Client: The target is an FrmR family DNA-binding transcriptional regulator from Seleniivibrio: MEQKANEEIVKRLQRANGHLSKVIEMIMEGDADIDVAQQMQAVSKAVINAKNLYIRNSIDSRLEGSAARDLAELSKFL

The starting antibody Fv, numbered sequentially along each chain, is: VH: QVQLTESGPGLVAPSQSLSITCTVSGFSLSSSVVHWVRQPPGKGLEWLVVIYQHGFTDYNSALKSRLSISKDNSKSQVFLKMNSLQTDDTAMYYCARQGSTLYWGQGTTLTVSS VL: DIELTQSPATLSVTPGDSVSLSCRASQSIERNLHWYQQKSHESPRLLIKYASRLVSGIPSRFSGSGSGTDFTLSINSVETEDFGMYFCQQDKDIPLTFGGGTKLEIK

The two are predicted to dock like this:
Amino acid sequence: MEQKANEEIVKRLQRANGHLSKVIEMIMEGDADIDVAQQMQAVSKAVINAKNLYIRNSIDSRLEGSAARDLAELSKFL
Amino acid sequence: QVQLTESGPGLVAPSQSLSITCTVSGFSLSSSVVHWVRQPPGKGLEWLVVIYQHGFTDYNSALKSRLSISKDNSKSQVFLKMNSLQTDDTAMYYCARQGSTLYWGQGTTLTVSS
Amino acid sequence: DIELTQSPATLSVTPGDSVSLSCRASQSIERNLHWYQQKSHESPRLLIKYASRLVSGIPSRFSGSGSGTDFTLSINSVETEDFGMYFCQQDKDIPLTFGGGTKLEIK
């Protein structure tokens, strides 16, 4: 169901938001640049992955029948 | 300064339910991530649950069927509930705020005994 | 879930000895490994964050090293106040997990 897919997107984004809050505090506490960079990269990757899943789910939900299947297959190559 | 204080019933009979409150100060609960962790006497630490800024939760999968967490941002309180208590649920229960690492409360002891 | 395995379970030493405690992760946690000391009836006390960063106020005889899956807490010249339990904890992924602990005790 589209509702369950959107719940997963929201959950991923809320986890990423919690992680971002951690990164902000690391910077404020003067943590090592390498540690901050690694955590910030992890947050960025998590948000990008959630965005991609959201877009794919939105495309799939707007299509019906065999055309929907074909376009969904092609979207895997973007 | 950041402070977390747990309060609970202390002693509970088996099969009953646990309700523990974490009262926080020195930070805004609506913009913070809070965890619960327990420690049986003489044993290691076991993570139970997290509640995120916007209210989503992740639970320890082994305990998920018995746990729930909620919060009231305006009262600065986080609530942990656990059903169907058994003697091996006897432990010190901590709430902890997630910063760069965990900031721990003082803990409150729960004893599950007849 | 990421499992943390600590060894040894118990380490008996004389004050003045230097020791190393091991924590191994079941998969890479990069540097998301933190070390705690816990004495009887107290909350855990953070010693080292992000594998090697000494927390302000912690004596410099404590140090941490490692990344990925293998981590070490070292105590140079153990003092009587250092006896107690030591835990590693990871926050790379949810659920947060803790090692089983190493008990540092006087011989």

Consultant: All structures and binding effects here are computed estimates, and none has been tested experimentally.

Client: What does heavy F56N do?

Consultant: Predicted affinity stays about level. In CDR-H2, heavy F56 lies against target V10, K11 and Q14, with a backbone hydrogen bond to Q14. Asparagine loses that bond and the V10 contact, while heavy V33 comes to rest against target G18. The aromatic ring seems dispensable, and the starting design remains the baseline.

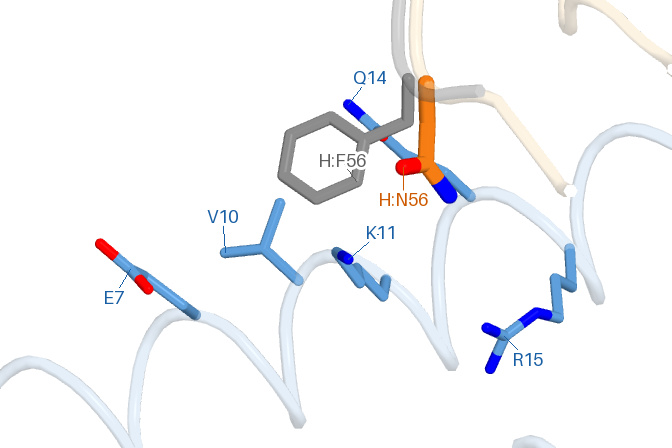
Heavy F56N, with the old side chain in gray, the new one in orange, and target residues including V10, K11 and Q14 in blue. Only one of the repeated predictions is pictured each time, with dashes for its possible hydrogen bonds; the discussion ignores those that don't recur across predictions.

Client: What about heavy H54K + F56S?

Consultant: Predicted affinity rises, making this the new baseline. Heavy H54 only grazes target Q14 and N17, whereas lysine settles against Q14. Serine at heavy 56 keeps the backbone bond to Q14 and adds another hydrogen bond to it, and the heavy T57 backbone now bonds to target K11. A closer fit around Q14 may explain the gain, though neither mutation can be credited alone.

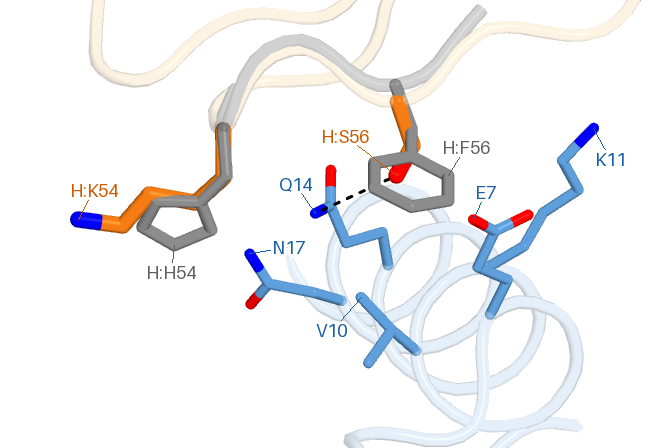
Heavy H54K + F56S beside target K11, Q14 and N17.

Client: How does heavy R97N fare?

Consultant: It lowers predicted affinity, so the baseline stands. Heavy R97 in CDR-H3 forms a salt bridge with target E25. Asparagine is shorter and uncharged and makes no lasting contact with the target, so it probably gives up that interaction with nothing in return.

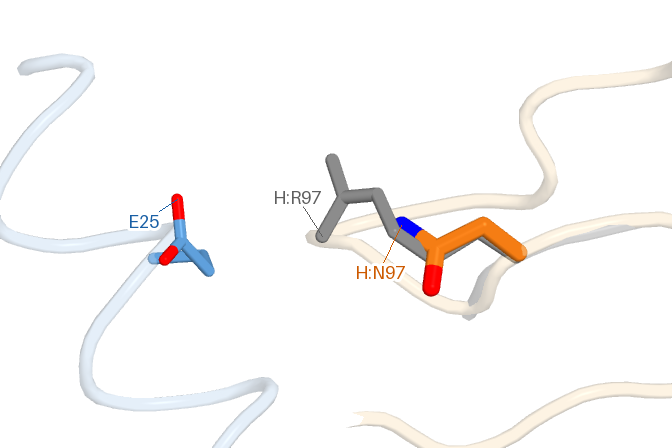
Heavy R97N near target E25.

Client: And heavy S100T + light Y50T?

Consultant: There is little change in predicted affinity, and the baseline is kept. Threonine at heavy 100 touches target E25 and M26 but lacks serine's hydrogen bond to E29. In CDR-L2, light Y50 covers target M26, D35 and Q39, while threonine reaches only D35. Light R53 leaves target A32 and D35 to bond with the backbone of E29 and G30, which may offset the losses.

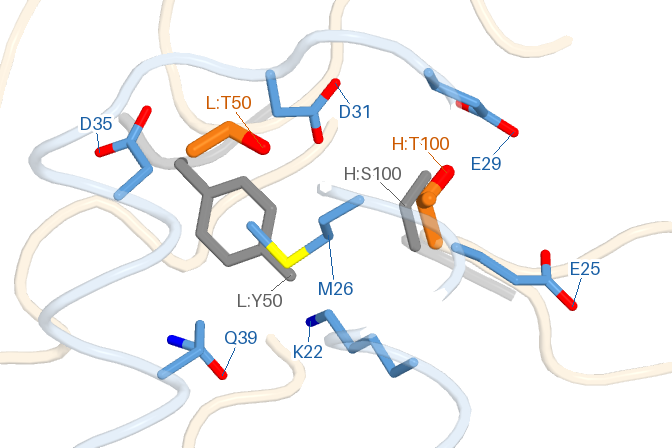
Heavy S100T + light Y50T among target E25, M26, E29, D35 and Q39.

Client: What happens with heavy G55P + light N32G?

Consultant: Predicted affinity falls, and both are set aside. The heavy G55 backbone hydrogen bonds to target Q14, and light N32 in CDR-L1 bonds to target Q39; neither replacement holds a contact. Heavy Y52 also leaves target Q14, and heavy Q98 loses its bond to the target G18 backbone. Proline restricts the backbone and glycine has no side chain to bond with, so either could be responsible.

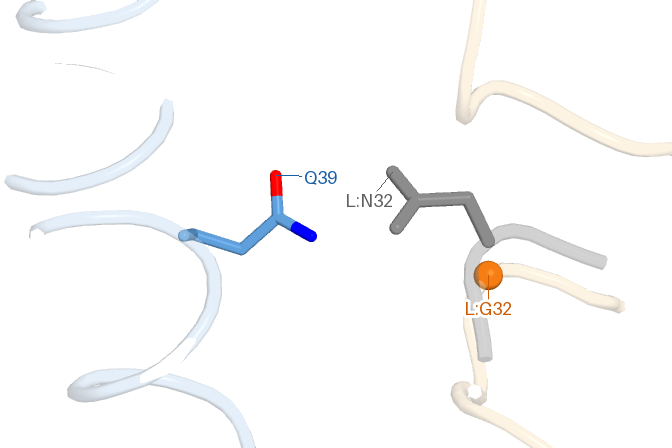
Light N32G beside target Q39.

Client: How about heavy Q53N + Q98H?

Consultant: This design falls below the baseline in predicted affinity and is dropped. Asparagine at heavy 53 preserves the hydrogen bond to target S21. Histidine at heavy 98, however, loses glutamine's bond to the target G18 backbone and only brushes K22, and heavy Y52 slips off target Q14. The contacts point toward heavy 98, where a ring may not reach the helix backbone as flexible glutamine does, but that change isn't isolated.

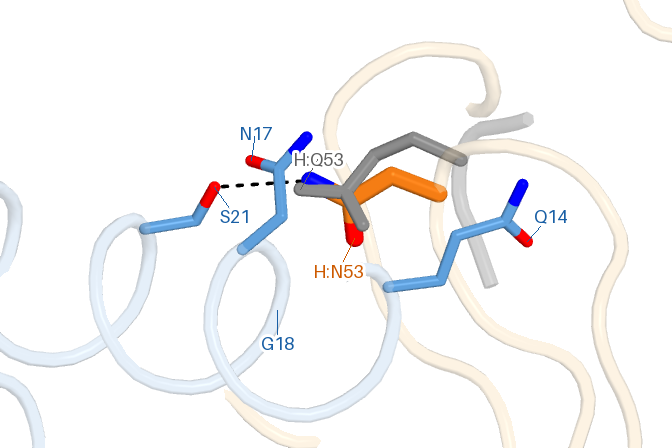
Heavy Q53N with target Q14, N17, G18 and S21.

Client: What comes of heavy Y52H + K54N?

Consultant: Predicted affinity falls sharply, leaving the baseline in place. Heavy Y52 rests on target Q14 and R15, and heavy K54 on Q14; their smaller replacements hardly reach the helix. Hydrogen bonds also vanish from the heavy S56 backbone to target Q14 and from heavy Q98 to target G18, while heavy S100 switches from target E29 to D31. Shrinking both side chains seems to unsettle the interface beyond CDR-H2.

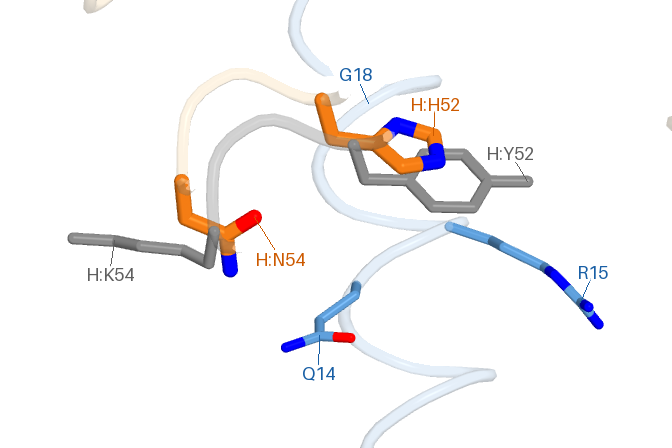
Heavy Y52H + K54N facing target Q14, R15 and G18.

Client: Does heavy S56I make a difference?

Consultant: Predicted affinity is essentially unmoved, so serine stays. Isoleucine lies against target K11 and Q14 and keeps the backbone bond to Q14, but serine's additional hydrogen bond goes. So do the heavy T57 bond and heavy D58 salt bridge to target K11, and the heavy Y52 contact with target Q14. It looks like an even trade of polar interactions for nonpolar contact.

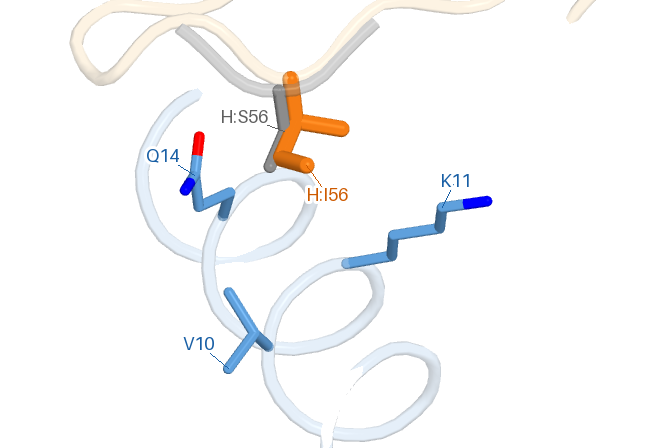
Heavy S56I near target V10, K11 and Q14.

Client: What about heavy R97F + light Y50W?

Consultant: The pair raises predicted affinity and becomes the baseline. Tryptophan at light 50 keeps tyrosine's contacts with target M26, D35 and Q39, extends to K22 and hydrogen bonds to D31, as suits a broad ring with an NH donor. Heavy S100 moves a hydrogen bond from target E29 to D31, and heavy D58 draws against target R15.

Heavy F97 gives up the salt bridge and only skims target E25. Tryptophan may outweigh that loss, or phenylalanine may fill space that asparagine could not; the pair doesn't distinguish these.

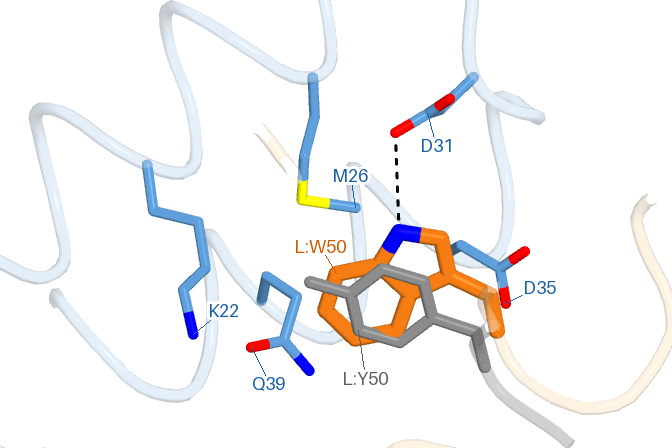
Light Y50W among target K22, M26, D31, D35 and Q39.

Client: And light N32Q?

Consultant: Predicted affinity holds steady, and light N32 is retained. Both amides hydrogen bond to target Q39, so the extra length appears to be accommodated without adding anything.

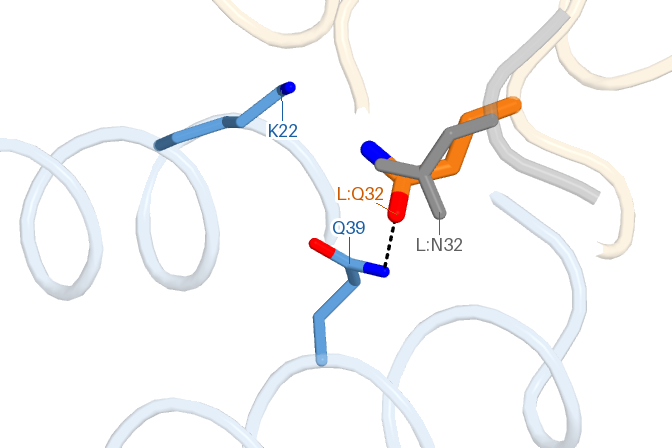
Light N32Q with target K22 and Q39.

Client: How does heavy S56G + light W50Y turn out?

Consultant: Predicted affinity goes down, so neither is adopted. Glycine at heavy 56 retains only the backbone bond to target Q14, and tyrosine at light 50 loses the K22 contact and D31 bond on the target. Heavy Q98 also leaves target K22, and heavy S100 swings back from target D31 to E29. This fits a useful role for tryptophan, although removing the serine side chain could contribute too.

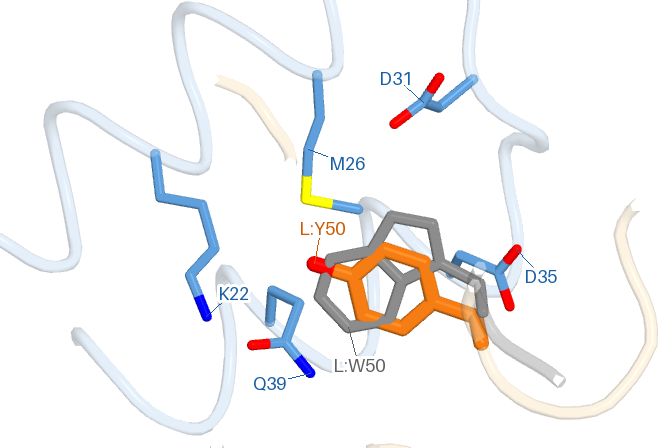
Light W50Y beside target K22, M26, D31, D35 and Q39.

Client: What is the effect of heavy Q53L + K54H?

Consultant: A fall in predicted affinity, with the baseline unchanged. Heavy Q53 hydrogen bonds to target S21 and the N17 backbone; leucine touches both but cannot bond through its side chain. Histidine at heavy 54 trades the target Q14 contact for a bond to N17. Heavy S56 loses its backbone bond to target Q14, heavy Q98 its bond to target G18, and heavy D58 some contact with target R15. The new bond apparently cannot replace that network.

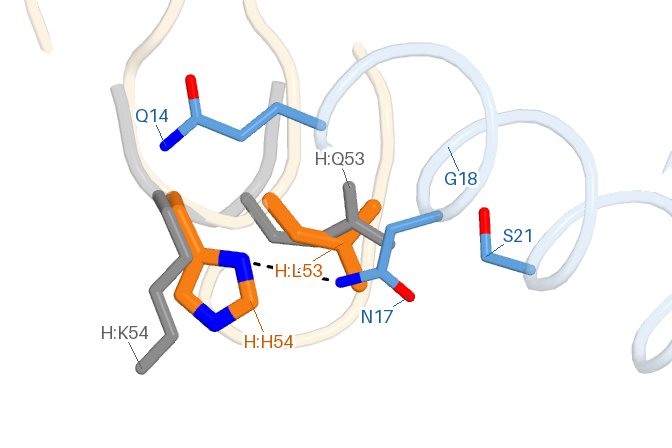
Heavy Q53L + K54H facing target Q14, N17, G18 and S21.

Client: What about light K49R + D91F?

Consultant: Predicted affinity declines, and the design is not kept. Light K49, a framework residue, forms salt bridges with target E29 and D31; arginine keeps the D31 bridge but merely touches E29. In CDR-L3, phenylalanine replaces the light D91 salt bridge to target K22 with nonpolar contact and a backbone bond. Heavy Q98, S100 and Y103 also lose interactions with target K22, D31 and E29, respectively. Weaker charge pairing is a plausible cause.

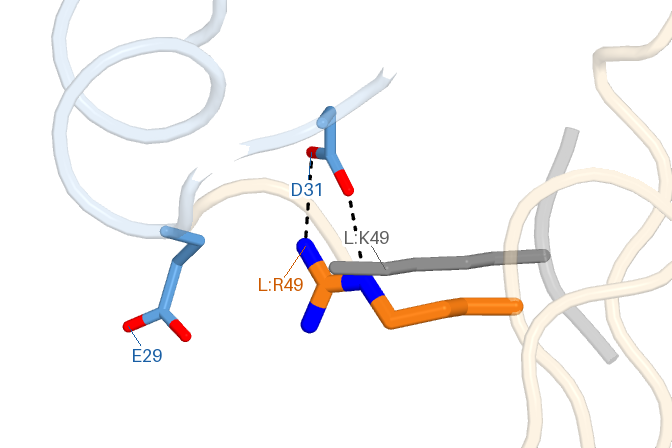
Light K49R next to target E29 and D31.

Client: What does heavy S100V do?

Consultant: Predicted affinity falls steeply, so serine remains. Heavy S100 touches target M26 and hydrogen bonds to D31 and, through its backbone, to E29. Valine contacts target E25 and M26 but makes neither bond. Farther away, heavy Q53, D58 and Q98 lose interactions with target N17, R15 and G18. Similarly shaped threonine was tolerated in an earlier pair, which suggests that this acidic pocket prefers a hydroxyl to a purely nonpolar group.

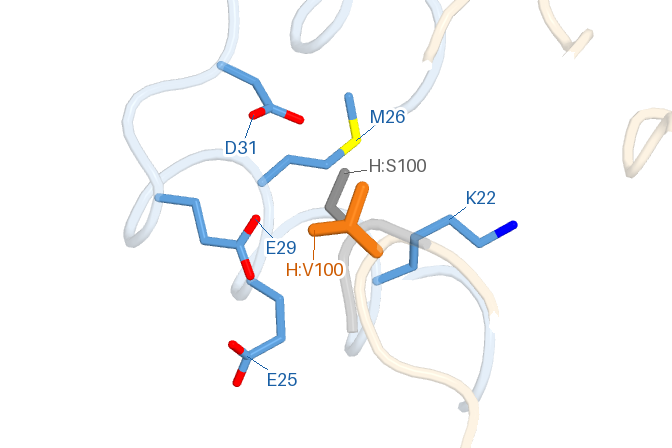
Heavy S100V amid target E25, M26, E29 and D31.

Client: And heavy S56L?

Consultant: Here predicted affinity rises, and leucine joins the baseline. It spans target K11, Q14 and R15 while keeping the backbone bond to Q14, and heavy Y52 gains contact with target G18. Serine's additional bond goes, as do the heavy T57 and D58 links to target K11 and some heavy D58 contact with target R15. Leucine probably nestles against the carbon stems of these long polar residues. Phenylalanine and isoleucine don't reach R15, so shape seems to matter more than hydrophobicity alone.

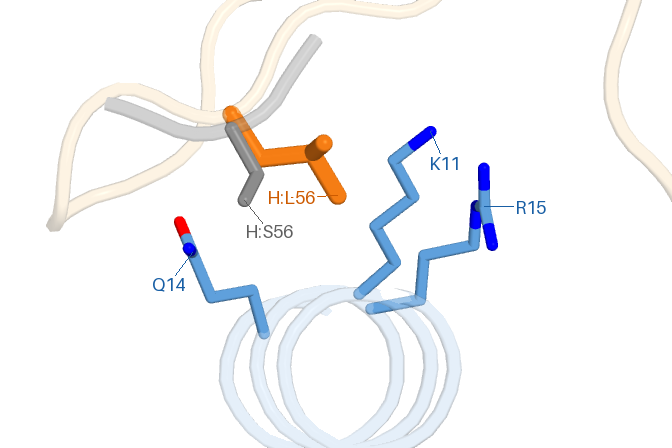
Heavy S56L with target K11, Q14 and R15.

Client: How does heavy K54L + Y103W compare?

Consultant: Predicted affinity is about the same, so the baseline carries on. Leucine at heavy 54 contacts target Q14 as lysine does, suggesting that the charge is not essential. Tryptophan at heavy 103 loses tyrosine's hydrogen bond to target E29 and scarcely meets it. The contacts don't explain why that costs so little.

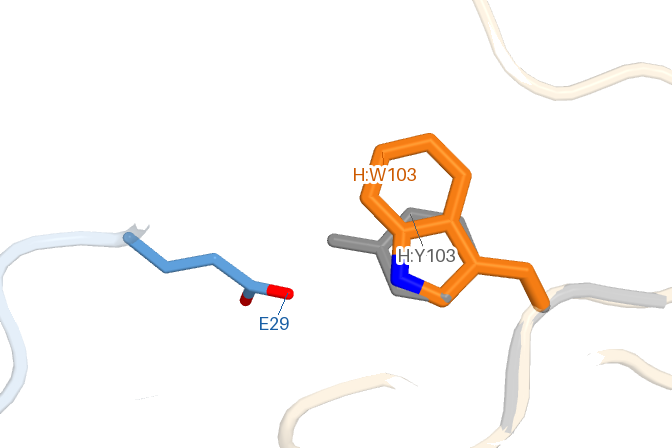
Heavy Y103W near target E29.

Client: What happens with heavy G99L + S100A?

Consultant: There is a large fall in predicted affinity, and both are discarded. Heavy G99 sits lightly by target K22, E25 and E29, and leucine presses against E25. Alanine at heavy 100 touches target E25 and M26 but loses the bonds to E29 and D31. Heavy V33 and Y52 leave target G18, and heavy Q53 loses its bond to the target N17 backbone. The missing hydroxyl echoes the valine result, though leucine's bulk may also displace the loop.

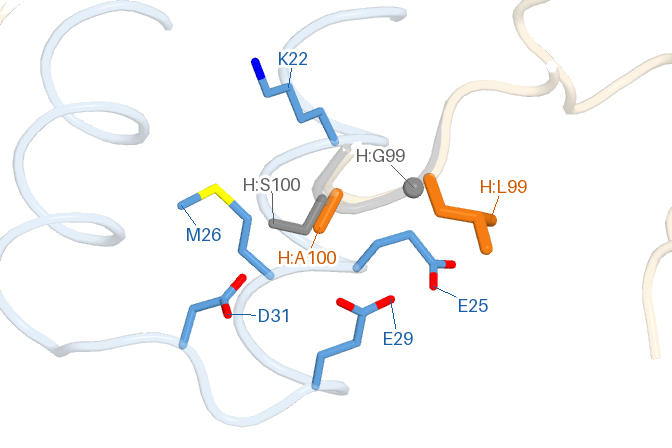
Heavy G99L + S100A among target K22, E25, M26, E29 and D31.

Client: Which design is best overall?

Consultant: The one carrying heavy H54K + F56L + R97F + light Y50W. Its predicted affinity is far above the start's, and its interface is modeled with confidence: VH: QVQLTESGPGLVAPSQSLSITCTVSGFSLSSSVVHWVRQPPGKGLEWLVVIYQKGLTDYNSALKSRLSISKDNSKSQVFLKMNSLQTDDTAMYYCAFQGSTLYWGQGTTLTVSS VL: DIELTQSPATLSVTPGDSVSLSCRASQSIERNLHWYQQKSHESPRLLIKWASRLVSGIPSRFSGSGSGTDFTLSINSVETEDFGMYFCQQDKDIPLTFGGGTKLEIK

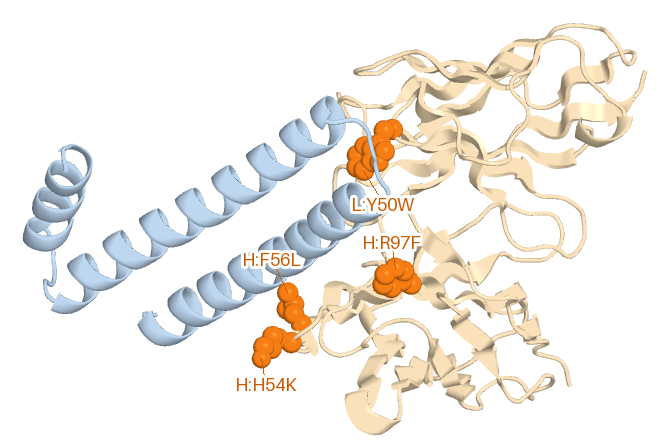
The whole final complex, with the target in pale blue, the binder in pale orange, and side chains that differ from the start as orange spheres.

Client: What does this target want from a binder?

Consultant: Along the target helix from K11 to S21, the predictions favor close-fitting side chains backed by hydrogen bonds. That means leucine at heavy 56, the clearest isolated gain, with tyrosine at heavy 52 and lysine or leucine at heavy 54. Amides at heavy 53 and 98 bond to target S21 and the G18 backbone.

Around target K22 to Q39, they favor tryptophan at light 50, accompanied by phenylalanine at heavy 97, plus a small hydroxyl side chain at heavy 100 and an amide at light 32. Complementary charges complete the interface: light K49 with target E29 and D31, light R31 and R53 with target D35, light D91 with target K22, and heavy D58 with target R15.

Above all, the predictions argue against a nonpolar side chain at heavy 100 and against shrinking heavy 52 and 54 together. They also disfavor asparagine at heavy 97 and, less certainly because these came in pairs, replacing the glycines at heavy 55 and 99 or removing the polar partners of target G18, S21, K22 and Q39.